# Fitting a nanobody to a lamin tail domain

A protein surface made of β-strands poses a mixed chemical problem. Nonpolar side chains must be covered, while neighbouring polar groups and exposed backbone need hydrogen-bonding partners if they give up their water. The target here, a lamin tail domain-containing protein from Bacillales, presents such a surface to a nanobody. No experiment stands behind the structures or binding outcomes below; all are computed predictions.

Target sequence: MAVLSSGPIENNPVNGVRPTQQLLIKLINTSSTDASSVLIQGYFLNGTRTLYVLELVNLAPNQVATRNYFANLNGYEFVFETMGAGADETQISLWGRNAAGQFVTAQRLVAEENLGAG

Starting nanobody: QWQLVESGGGLVQAGGSLRLSCTASGFTVSINVIAWYRQTAGNEREWVAFINSDGLIGYAKSVKGRFTISRDNAKNTVYLQMNSLKPEDTAVYYCATSETIDSGDIIVHWGQGTPVTVSS

The two are predicted to dock like this:
């Protein structure tokens, strides 16, 4: 089991509009033999850290999944718990979209960000 | 109305055990996931454990090996068995679940919380 986090993401309004309106999450299990599962936790950040997304995604070998979440929030953080035999072969990226559907941010998450600390 | 009610919290000495309960009403099977969170004073809620509808279970690193999550479908209840308790486990414990509505949006439902105090 590995924990991946986006860290806190700034999204306060610029000229009255938050840059990111929706967050697209791509998940891929690159294992050809082993399944994985991902617990997705999305947090709204507004001086506090409030859970607003709680979903489990199962990924068969070689499976790709896409999730879209509301992100018109002043700040947010997404945390992913990867598990199963294919967990170490599971990759996750986050893509912020503006109101016009254009991508304005992109993040690739890597395992072991805080290995020694936790 | 989807509701969650936690119980079983209390005062216990370090090294002791407690079993928390999270009883659901307004929903049963086909829930996406039920998870436990905890919150210490002045801090935000942190994830502790989950159990999925298919029985998949996961734990935060800080509690793995000490806490056990389980479910009794007949009682519509999820349990958190907390063993080898430490003072840093002192928190208000909440259970949460998610509802996916017709639009595809997700609504997170919380219980009221049950306080746990672990004295040294």
């Amino acid at each position: 089991m590995a924990v991946l986090s986006s860290g806190p993401i700034e999204n306060n309004p610029v000229n009255g509009v938050r840059p990111t309106q929706q967050l697209l999450i791509k998940l891929i299990n690159t294992s050809s033999t082993d399944a994985s599962s991902v617990l997705i936790q999305g947090y709204f950040l507004n001086g506090t850290r409030t859970l607003y997304v709680l979903e489990l995604v199962n990924l068969a070998p070689n499976q790709v999944a896409t999730r879209n979440y509301f992100a018109n929030l002043n700040g947010y953080e997404f945390v992913f718990e990867t598990m199963g035999a294919g967990a170490d072969e599971t990759q996750i990226s986050l893509w912020g979209r503006n109101a016009a559907g254009q991508f304005v941010t992109a993040q690739r998450l890597v395992a072991e960000e805080n290995l020694g600390a936790g | 109305q989807w509701q969650l009610v936690e119980s079983g919290g209390g005062l216990v000495q370090a090294g002791g055990s407690l079993r928390l309960s999270c009883t659901a009403s307004g929903f049963t099977v086909s829930i996406n996931v039920i998870a436990w969170y905890r919150q210490t004073a002045g801090n935000e809620r942190e994830w502790v454990a989950f159990i999925n509808s298919d029985g998949l279970i996961g734990y935060a690193k800080s509690v793995k090996g000490r806490f056990t999550i389980s479910r009794d479908n007949a009682k519509n209840t999820v349990y958190l068995q907390m063993n080898s308790l430490k003072p840093e486990d002192t928190a208000v414990y909440y259970c949460a679940t998610s509802e996916t509505i017709d639009s595809g949006d997700i609504i997170v439902h919380w219980g009221q919380g049950t306080p746990v105090t672990v004295s040294s």

Residues are numbered sequentially along each chain, without an antibody numbering scheme. The nanobody meets the target with both its framework and its three complementarity-determining regions (CDRs). Each step mutates the best design so far, called the parent, and is judged against it.

Step 1. Aspartate 105 of the binder's CDR3, which has no lasting contact with the target, is mutated to arginine. The mutant's predicted binding is greatly enhanced, and it becomes the parent. Arg105 lies against target Phe70. Arginine's long chain and flat guanidinium group suit an aromatic ring, and probably reach a surface that the short aspartate cannot use.

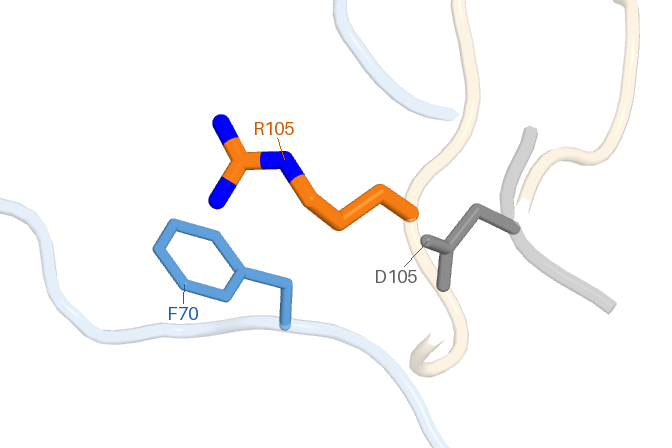
Aspartate 105 to arginine beside target Phe70, with the old side chain gray, the new one orange and the target residue blue. Here and below, any dashes link polar atoms that lie close in one sampled model; a bond that most other predictions lack is treated as absent in the text.

Step 2. Asparagine 52 in CDR2, which rests against target Leu56, is changed to leucine. The variant shows sharply reduced binding in the prediction and is set aside. No reliable arrangement of the complex emerges, so its contacts are unknown. The site may need the flat, polar amide, even though its neighbour on the target is nonpolar.

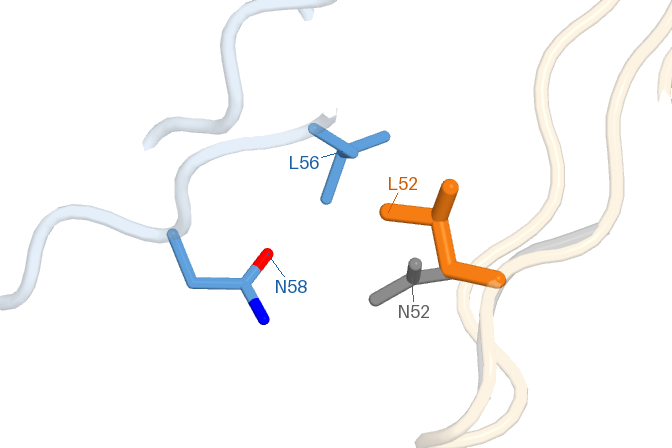
Asparagine 52 to leucine, laid onto the parent's pose, with target Leu56 and Asn58.

Step 3. Alanine 35 in CDR1, whose methyl group touches target Leu54, is changed to leucine. Here modelled binding gets much worse, and alanine stays. The variant cannot be placed on the target with confidence. A plausible reading is that the space beside target Leu54 admits a methyl group but is too tight for a branched chain.

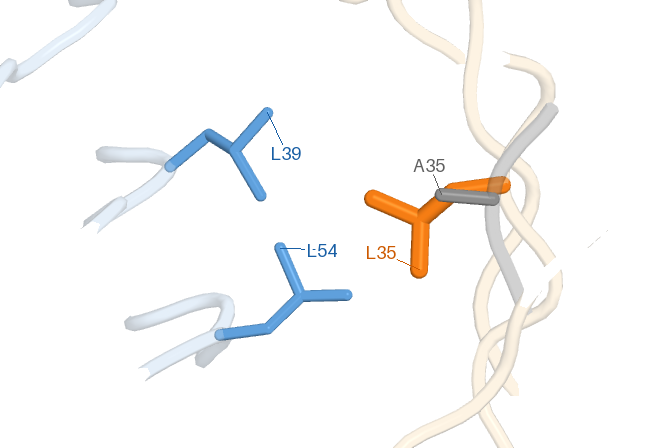
Alanine 35 to leucine, with target Leu39 and Leu54.

Step 4. Alanine 96, at the base of CDR3 and only grazing target Leu54, is changed to lysine. With this mutation, the nanobody is expected to rank far below the parent as a binder, so the parent stands. The model gives no dependable binding geometry. Lysine probably brings too much length, and an unpaired charge, close to a nonpolar patch.

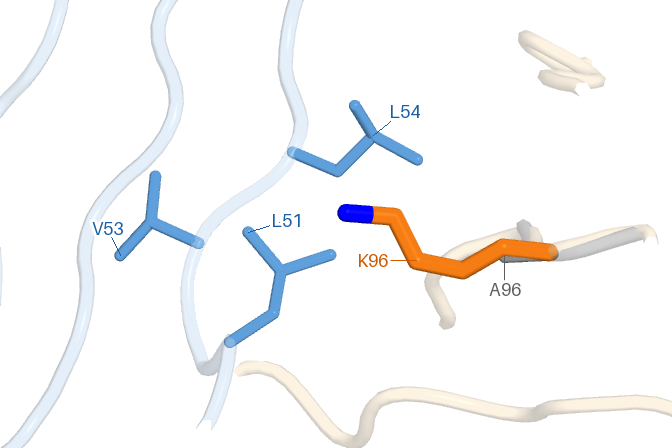
Alanine 96 to lysine, superimposed on the parent's pose, with target Leu51, Val53 and Leu54.

Step 5. Threonine 97 in CDR3, also in marginal contact with target Leu54, is changed to glutamate. This seems to diminish predicted affinity severely, and it is not kept. Glu97 finds no steady partner on the target, and a hydrogen bond from binder Asp54 to target Asn58 disappears. These changes hardly explain so large an effect; the charge may disturb the base of the loop.

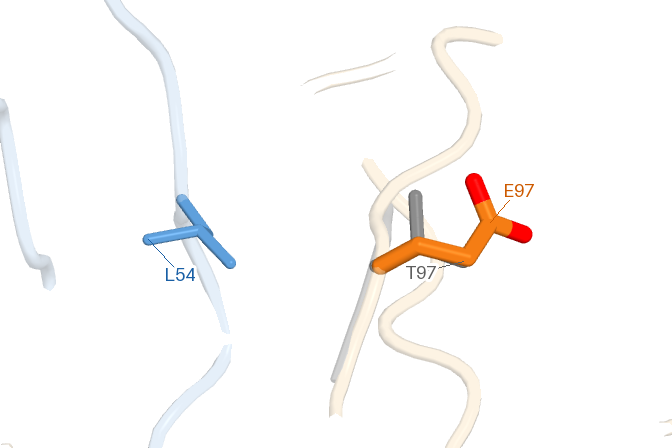
Threonine 97 to glutamate, with target Leu54.

Step 6. Leucine 56 in the binder's CDR2, which touches the target's own Leu56, is changed to threonine. The mutant's computed binding is enhanced, and threonine is carried forward. Thr56 touches the same target residue, so no new contact accounts for the gain. Leucine may simply be bulkier than this position comfortably allows.

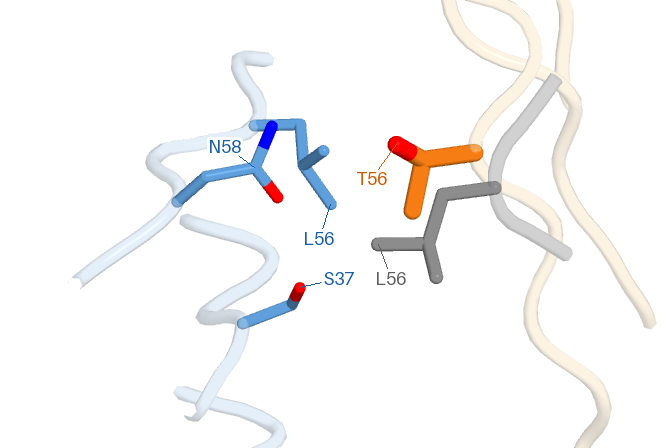
Binder leucine 56 to threonine, with target Ser37, Leu56 and Asn58.

Step 7. Valine 33 in CDR1, which sits against target Leu54, is changed to leucine. The variant shows improved predicted binding and becomes the parent. Leu33 spans target Leu54 and Leu56, although binder Ala35 loses its contact with Leu54. The longer side chain probably covers the paired leucines more fully, shielding more hydrocarbon from water.

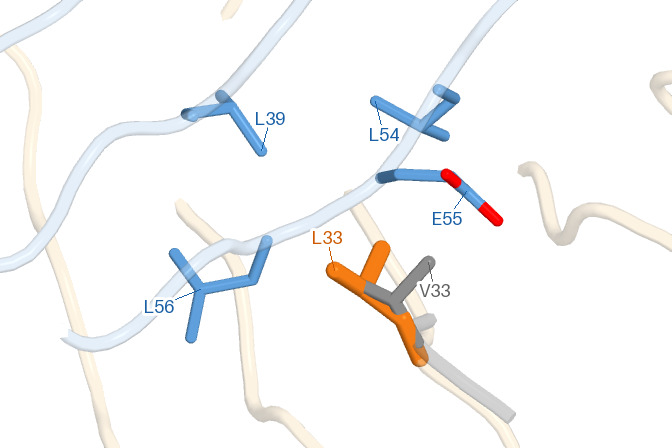
Valine 33 to leucine, with target Leu39, Leu54, Glu55 and Leu56.

Step 8. Serine 98 in CDR3, which touches target Leu54 and hydrogen-bonds to its backbone, is changed to aspartate. Modelled binding gets far worse, and serine is retained. Asp98 still touches Leu54, but the hydrogen bond is gone, as is the contact between binder Arg105 and target Phe70. A hydroxyl can donate a hydrogen bond and a carboxylate cannot, so the loop may have lost an anchor.

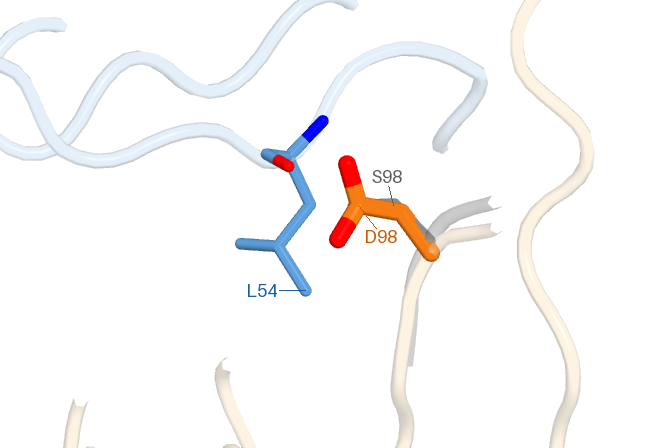
Serine 98 to aspartate, with target Leu54.

Step 9. Tyrosine 59 in CDR2, which only brushes target Met1, is changed to glycine. With glycine, the nanobody is predicted to rank alongside the parent, which stays in place. The faint contact with Met1 persists. Since a whole aromatic ring can go without evident cost, it probably contributes little to the interface.

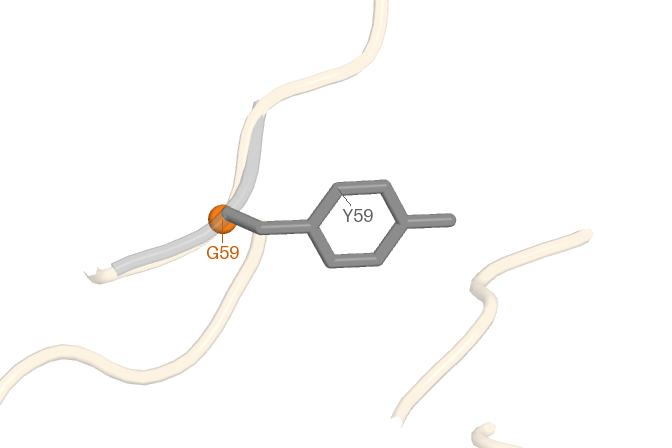
Tyrosine 59 to glycine, with no target residue near enough to draw.

Step 10. Serine 98, the CDR3 residue that lies against target Leu54 and bonds to its backbone, is changed to isoleucine. The mutation appears to diminish computed affinity greatly and is dropped. No trustworthy model of the complex results. Isoleucine is larger and, like aspartate, lacks a hydroxyl, which suggests that this position needs a small hydrogen-bond donor.

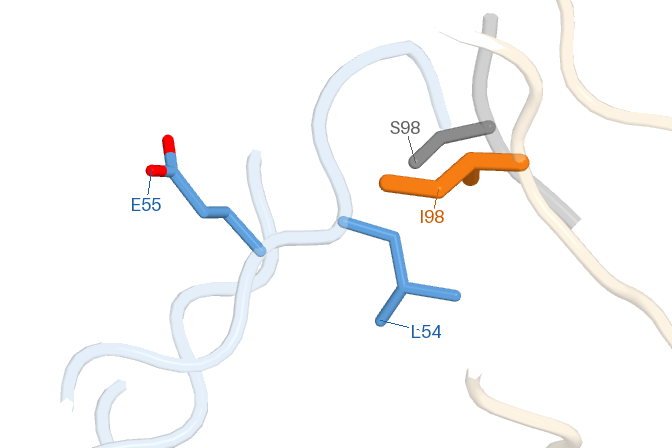
Serine 98 to isoleucine, with target Leu54 and Glu55.

Step 11. Two mutations come together: aspartate 54 to serine in CDR2, and arginine 105 to proline in CDR3. In the parent, Asp54 hydrogen-bonds to target Asn58 and Arg105 lies on target Phe70. The double mutant's predicted binding is diminished, and neither change is kept. Ser54 scarcely reaches Asn58 and Pro105 has no stable contact, while binder Leu33 gains one with target Glu55. Losing the arginine is a plausible cause in light of step 1, but the two effects cannot be separated.

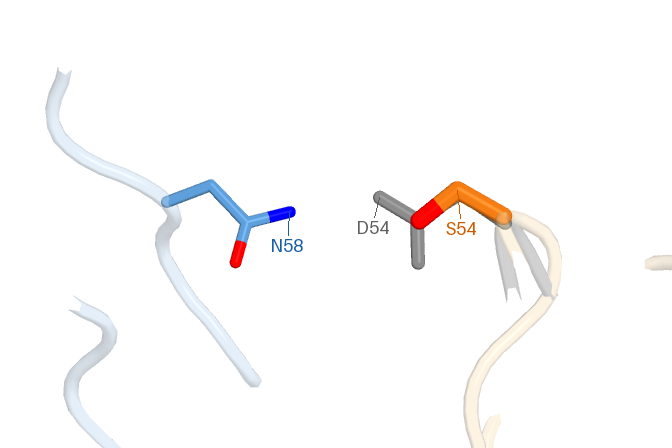
Aspartate 54 to serine, with target Asn58.

Step 12. Tyrosine 59 in CDR2, at the fringe of target Met1, is changed to arginine. The variant shows essentially unchanged binding in the model, and tyrosine remains. Arg59 likewise just grazes Met1. Ring, charge and no side chain at all fare alike, as expected of a position at the margin of the site.

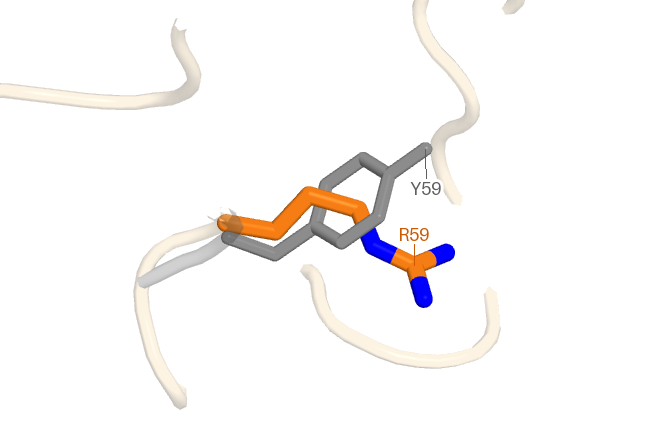
Tyrosine 59 to arginine, with no target residue within drawing range.

Step 13. Isoleucine 31 in CDR1 is changed to serine, and threonine 100 in CDR3 to tyrosine. Ile31 has no persistent target contact, and Thr100 lightly touches target Glu55. With this pair, predicted binding gets better, and both mutations enter the parent. Ser31 remains out of contact and Tyr100 only brushes Glu55. Elsewhere, binder Tyr37 comes against target Leu54, while binder Ser98 loses its packing there but keeps its hydrogen bond. The nanobody may settle a little differently, but neither mutation can be credited alone.

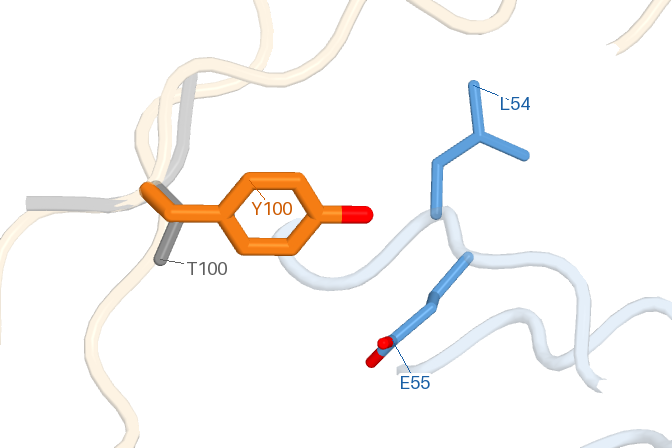
Threonine 100 to tyrosine, with target Leu54 and Glu55.

Step 14. Phenylalanine 50 in CDR2, which covers target Leu39, Leu56 and Met83, is changed to threonine. With threonine, the nanobody is expected to bind about as well as the parent, which is retained. Thr50 reaches only target Leu56, and binder Asp54 and Thr56 lose their links to target Asn58 and Leu56. In exchange, binder Trp47 meets target Met83, binder Ala35 regains target Leu54, and binder Asn52 hydrogen-bonds to the backbone of target Leu56. These neighbours apparently compensate for the missing ring.

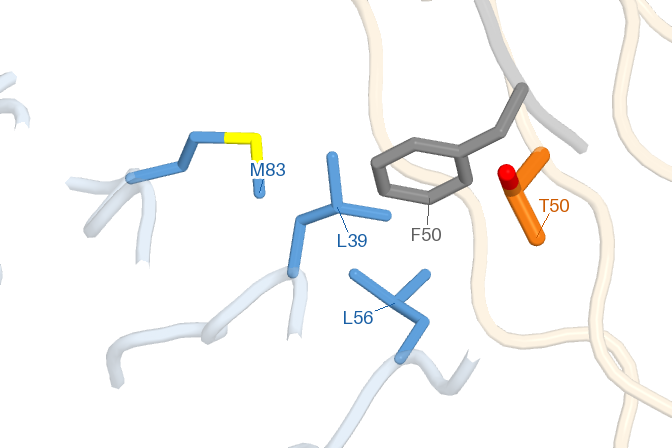
Phenylalanine 50 to threonine, with target Leu39, Leu56 and Met83.

Step 15. Isoleucine 106 in CDR3, nestled against target Val53 and Tyr69, is changed to leucine. This seems to leave predicted affinity intact, and the parent is unchanged. Leu106 keeps the same partners, while binder Ser98 again presses on target Leu54 and binder Tyr100 hydrogen-bonds to target Glu55. The surface appears to accept either branching pattern, and the added contacts bring no clear benefit.

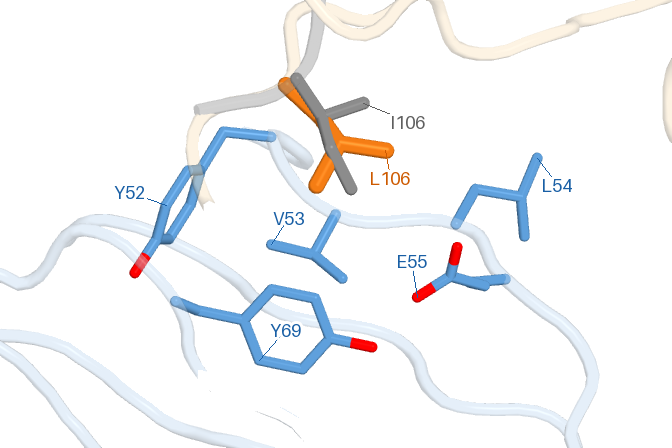
Isoleucine 106 to leucine, with target Tyr52, Val53, Leu54, Glu55 and Tyr69.

Step 16. Valine 108 in CDR3, which contacts target Leu51 and Tyr52, is changed to isoleucine. The mutant's computed binding is preserved, and valine stays. Ile108 keeps those contacts and extends to target Val53, while binder Tyr37 parts from target Leu54. The gain from an extra carbon may be offset by that loss.

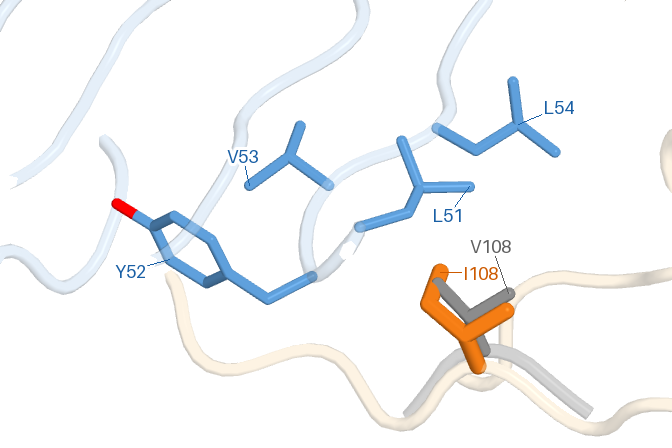
Valine 108 to isoleucine, with target Leu51, Tyr52, Val53 and Leu54.

Step 17. Serine 103 in CDR3, whose backbone hydrogen-bonds to target Gln22, is changed to methionine. The variant shows about the same predicted binding and is not adopted. Met103 makes the same bond. Because the main chain supplies this interaction, the identity of the side chain probably matters little.

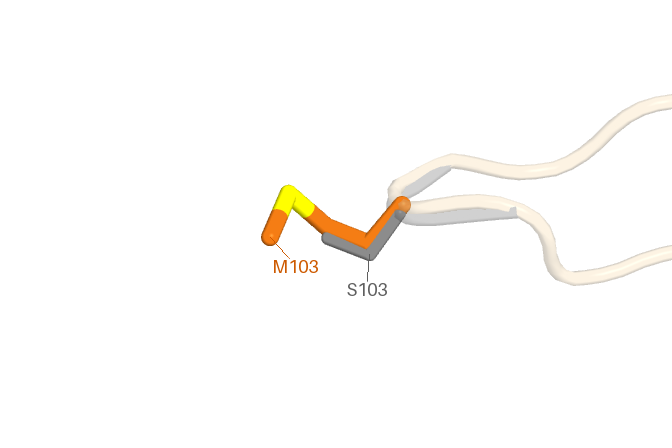
Serine 103 to methionine, with no target residue close enough to be shown.

Step 18. Threonine 56 in the binder's CDR2, in contact with target Leu56, is changed to glycine. Modelled binding stays roughly where it was, and the parent keeps threonine. Gly56 has no steady contact, but binder Leu33 now touches target Glu55 and binder Tyr100 hydrogen-bonds to it. This supports the inference that step 6 owes more to removing leucine than to any contact made by threonine.

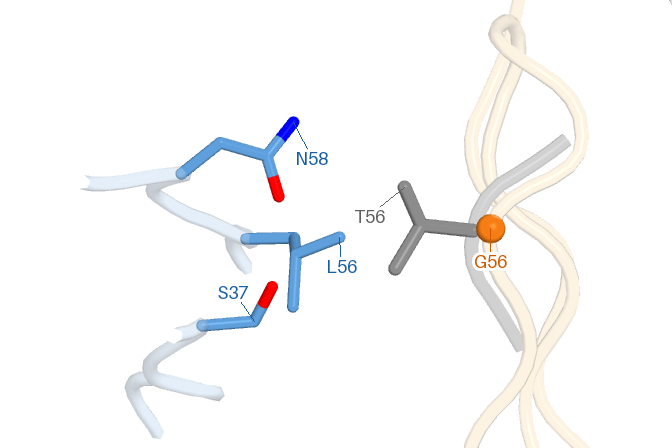
Binder threonine 56 to glycine, with target Ser37, Leu56 and Asn58.

Step 19. Isoleucine 106 in CDR3, which lies against target Val53 and Tyr69, is changed to glutamate. The mutation seems to leave computed affinity much as it is, and it is not carried forward. Glu106 keeps Val53, loses Tyr69, approaches the like charge of target Glu55 and hydrogen-bonds to the backbone of target Leu54. Binder Ser98 trades its own bond to that backbone for simple packing, and binder Tyr37 loses contact with Leu54. One backbone bond may substitute for the other, which would explain the contrast with step 8.

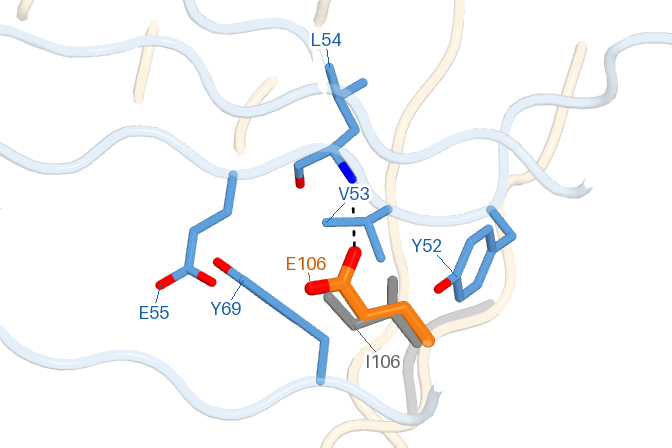
Isoleucine 106 to glutamate, with target Tyr52, Val53, Leu54, Glu55 and Tyr69.

The best design overall is the one formed in step 13. It carries isoleucine 31 to serine, valine 33 to leucine, leucine 56 to threonine, threonine 100 to tyrosine and aspartate 105 to arginine. It is predicted to bind far better than the starting nanobody, and its interface is modelled with confidence.

Final nanobody: QWQLVESGGGLVQAGGSLRLSCTASGFTVSSNLIAWYRQTAGNEREWVAFINSDGTIGYAKSVKGRFTISRDNAKNTVYLQMNSLKPEDTAVYYCATSEYIDSGRIIVHWGQGTPVTVSS

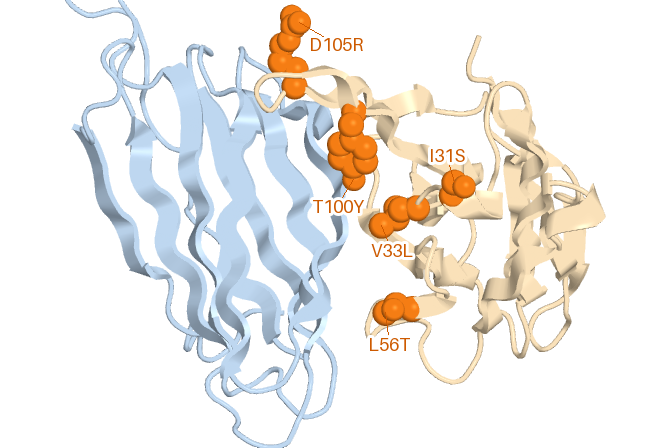
The whole final complex, with the target pale blue, the binder pale orange and side chains that differ from the start as orange spheres.

For this target, the predictions favor nonpolar cover over the strand residues from Leu51 to Leu56. Binder Leu33, Tyr37, Val108 and Trp110 supply much of it, and Trp47 and Phe50 extend it over target Leu39. They also favor arginine at binder position 105 against target Phe70, and a hydrogen bond to the backbone of target Leu54, supplied by a small serine at position 98. Polar contacts complete the modelled site, including binder Tyr37 with target Gln41 and a salt bridge from binder Glu44 to target Arg49, although no step tests these framework residues.

Within the binder, the predictions favor keeping alanine at 35 and 96, asparagine at 52, threonine at 97 and a small residue at 56. They disfavor leucine at 35 or 52, lysine at 96, acidic residues at 97 or 98, and isoleucine at 98. Positions 50, 59, 103, 106 and 108 tolerate the substitutions tried, with no clear gain in predicted binding.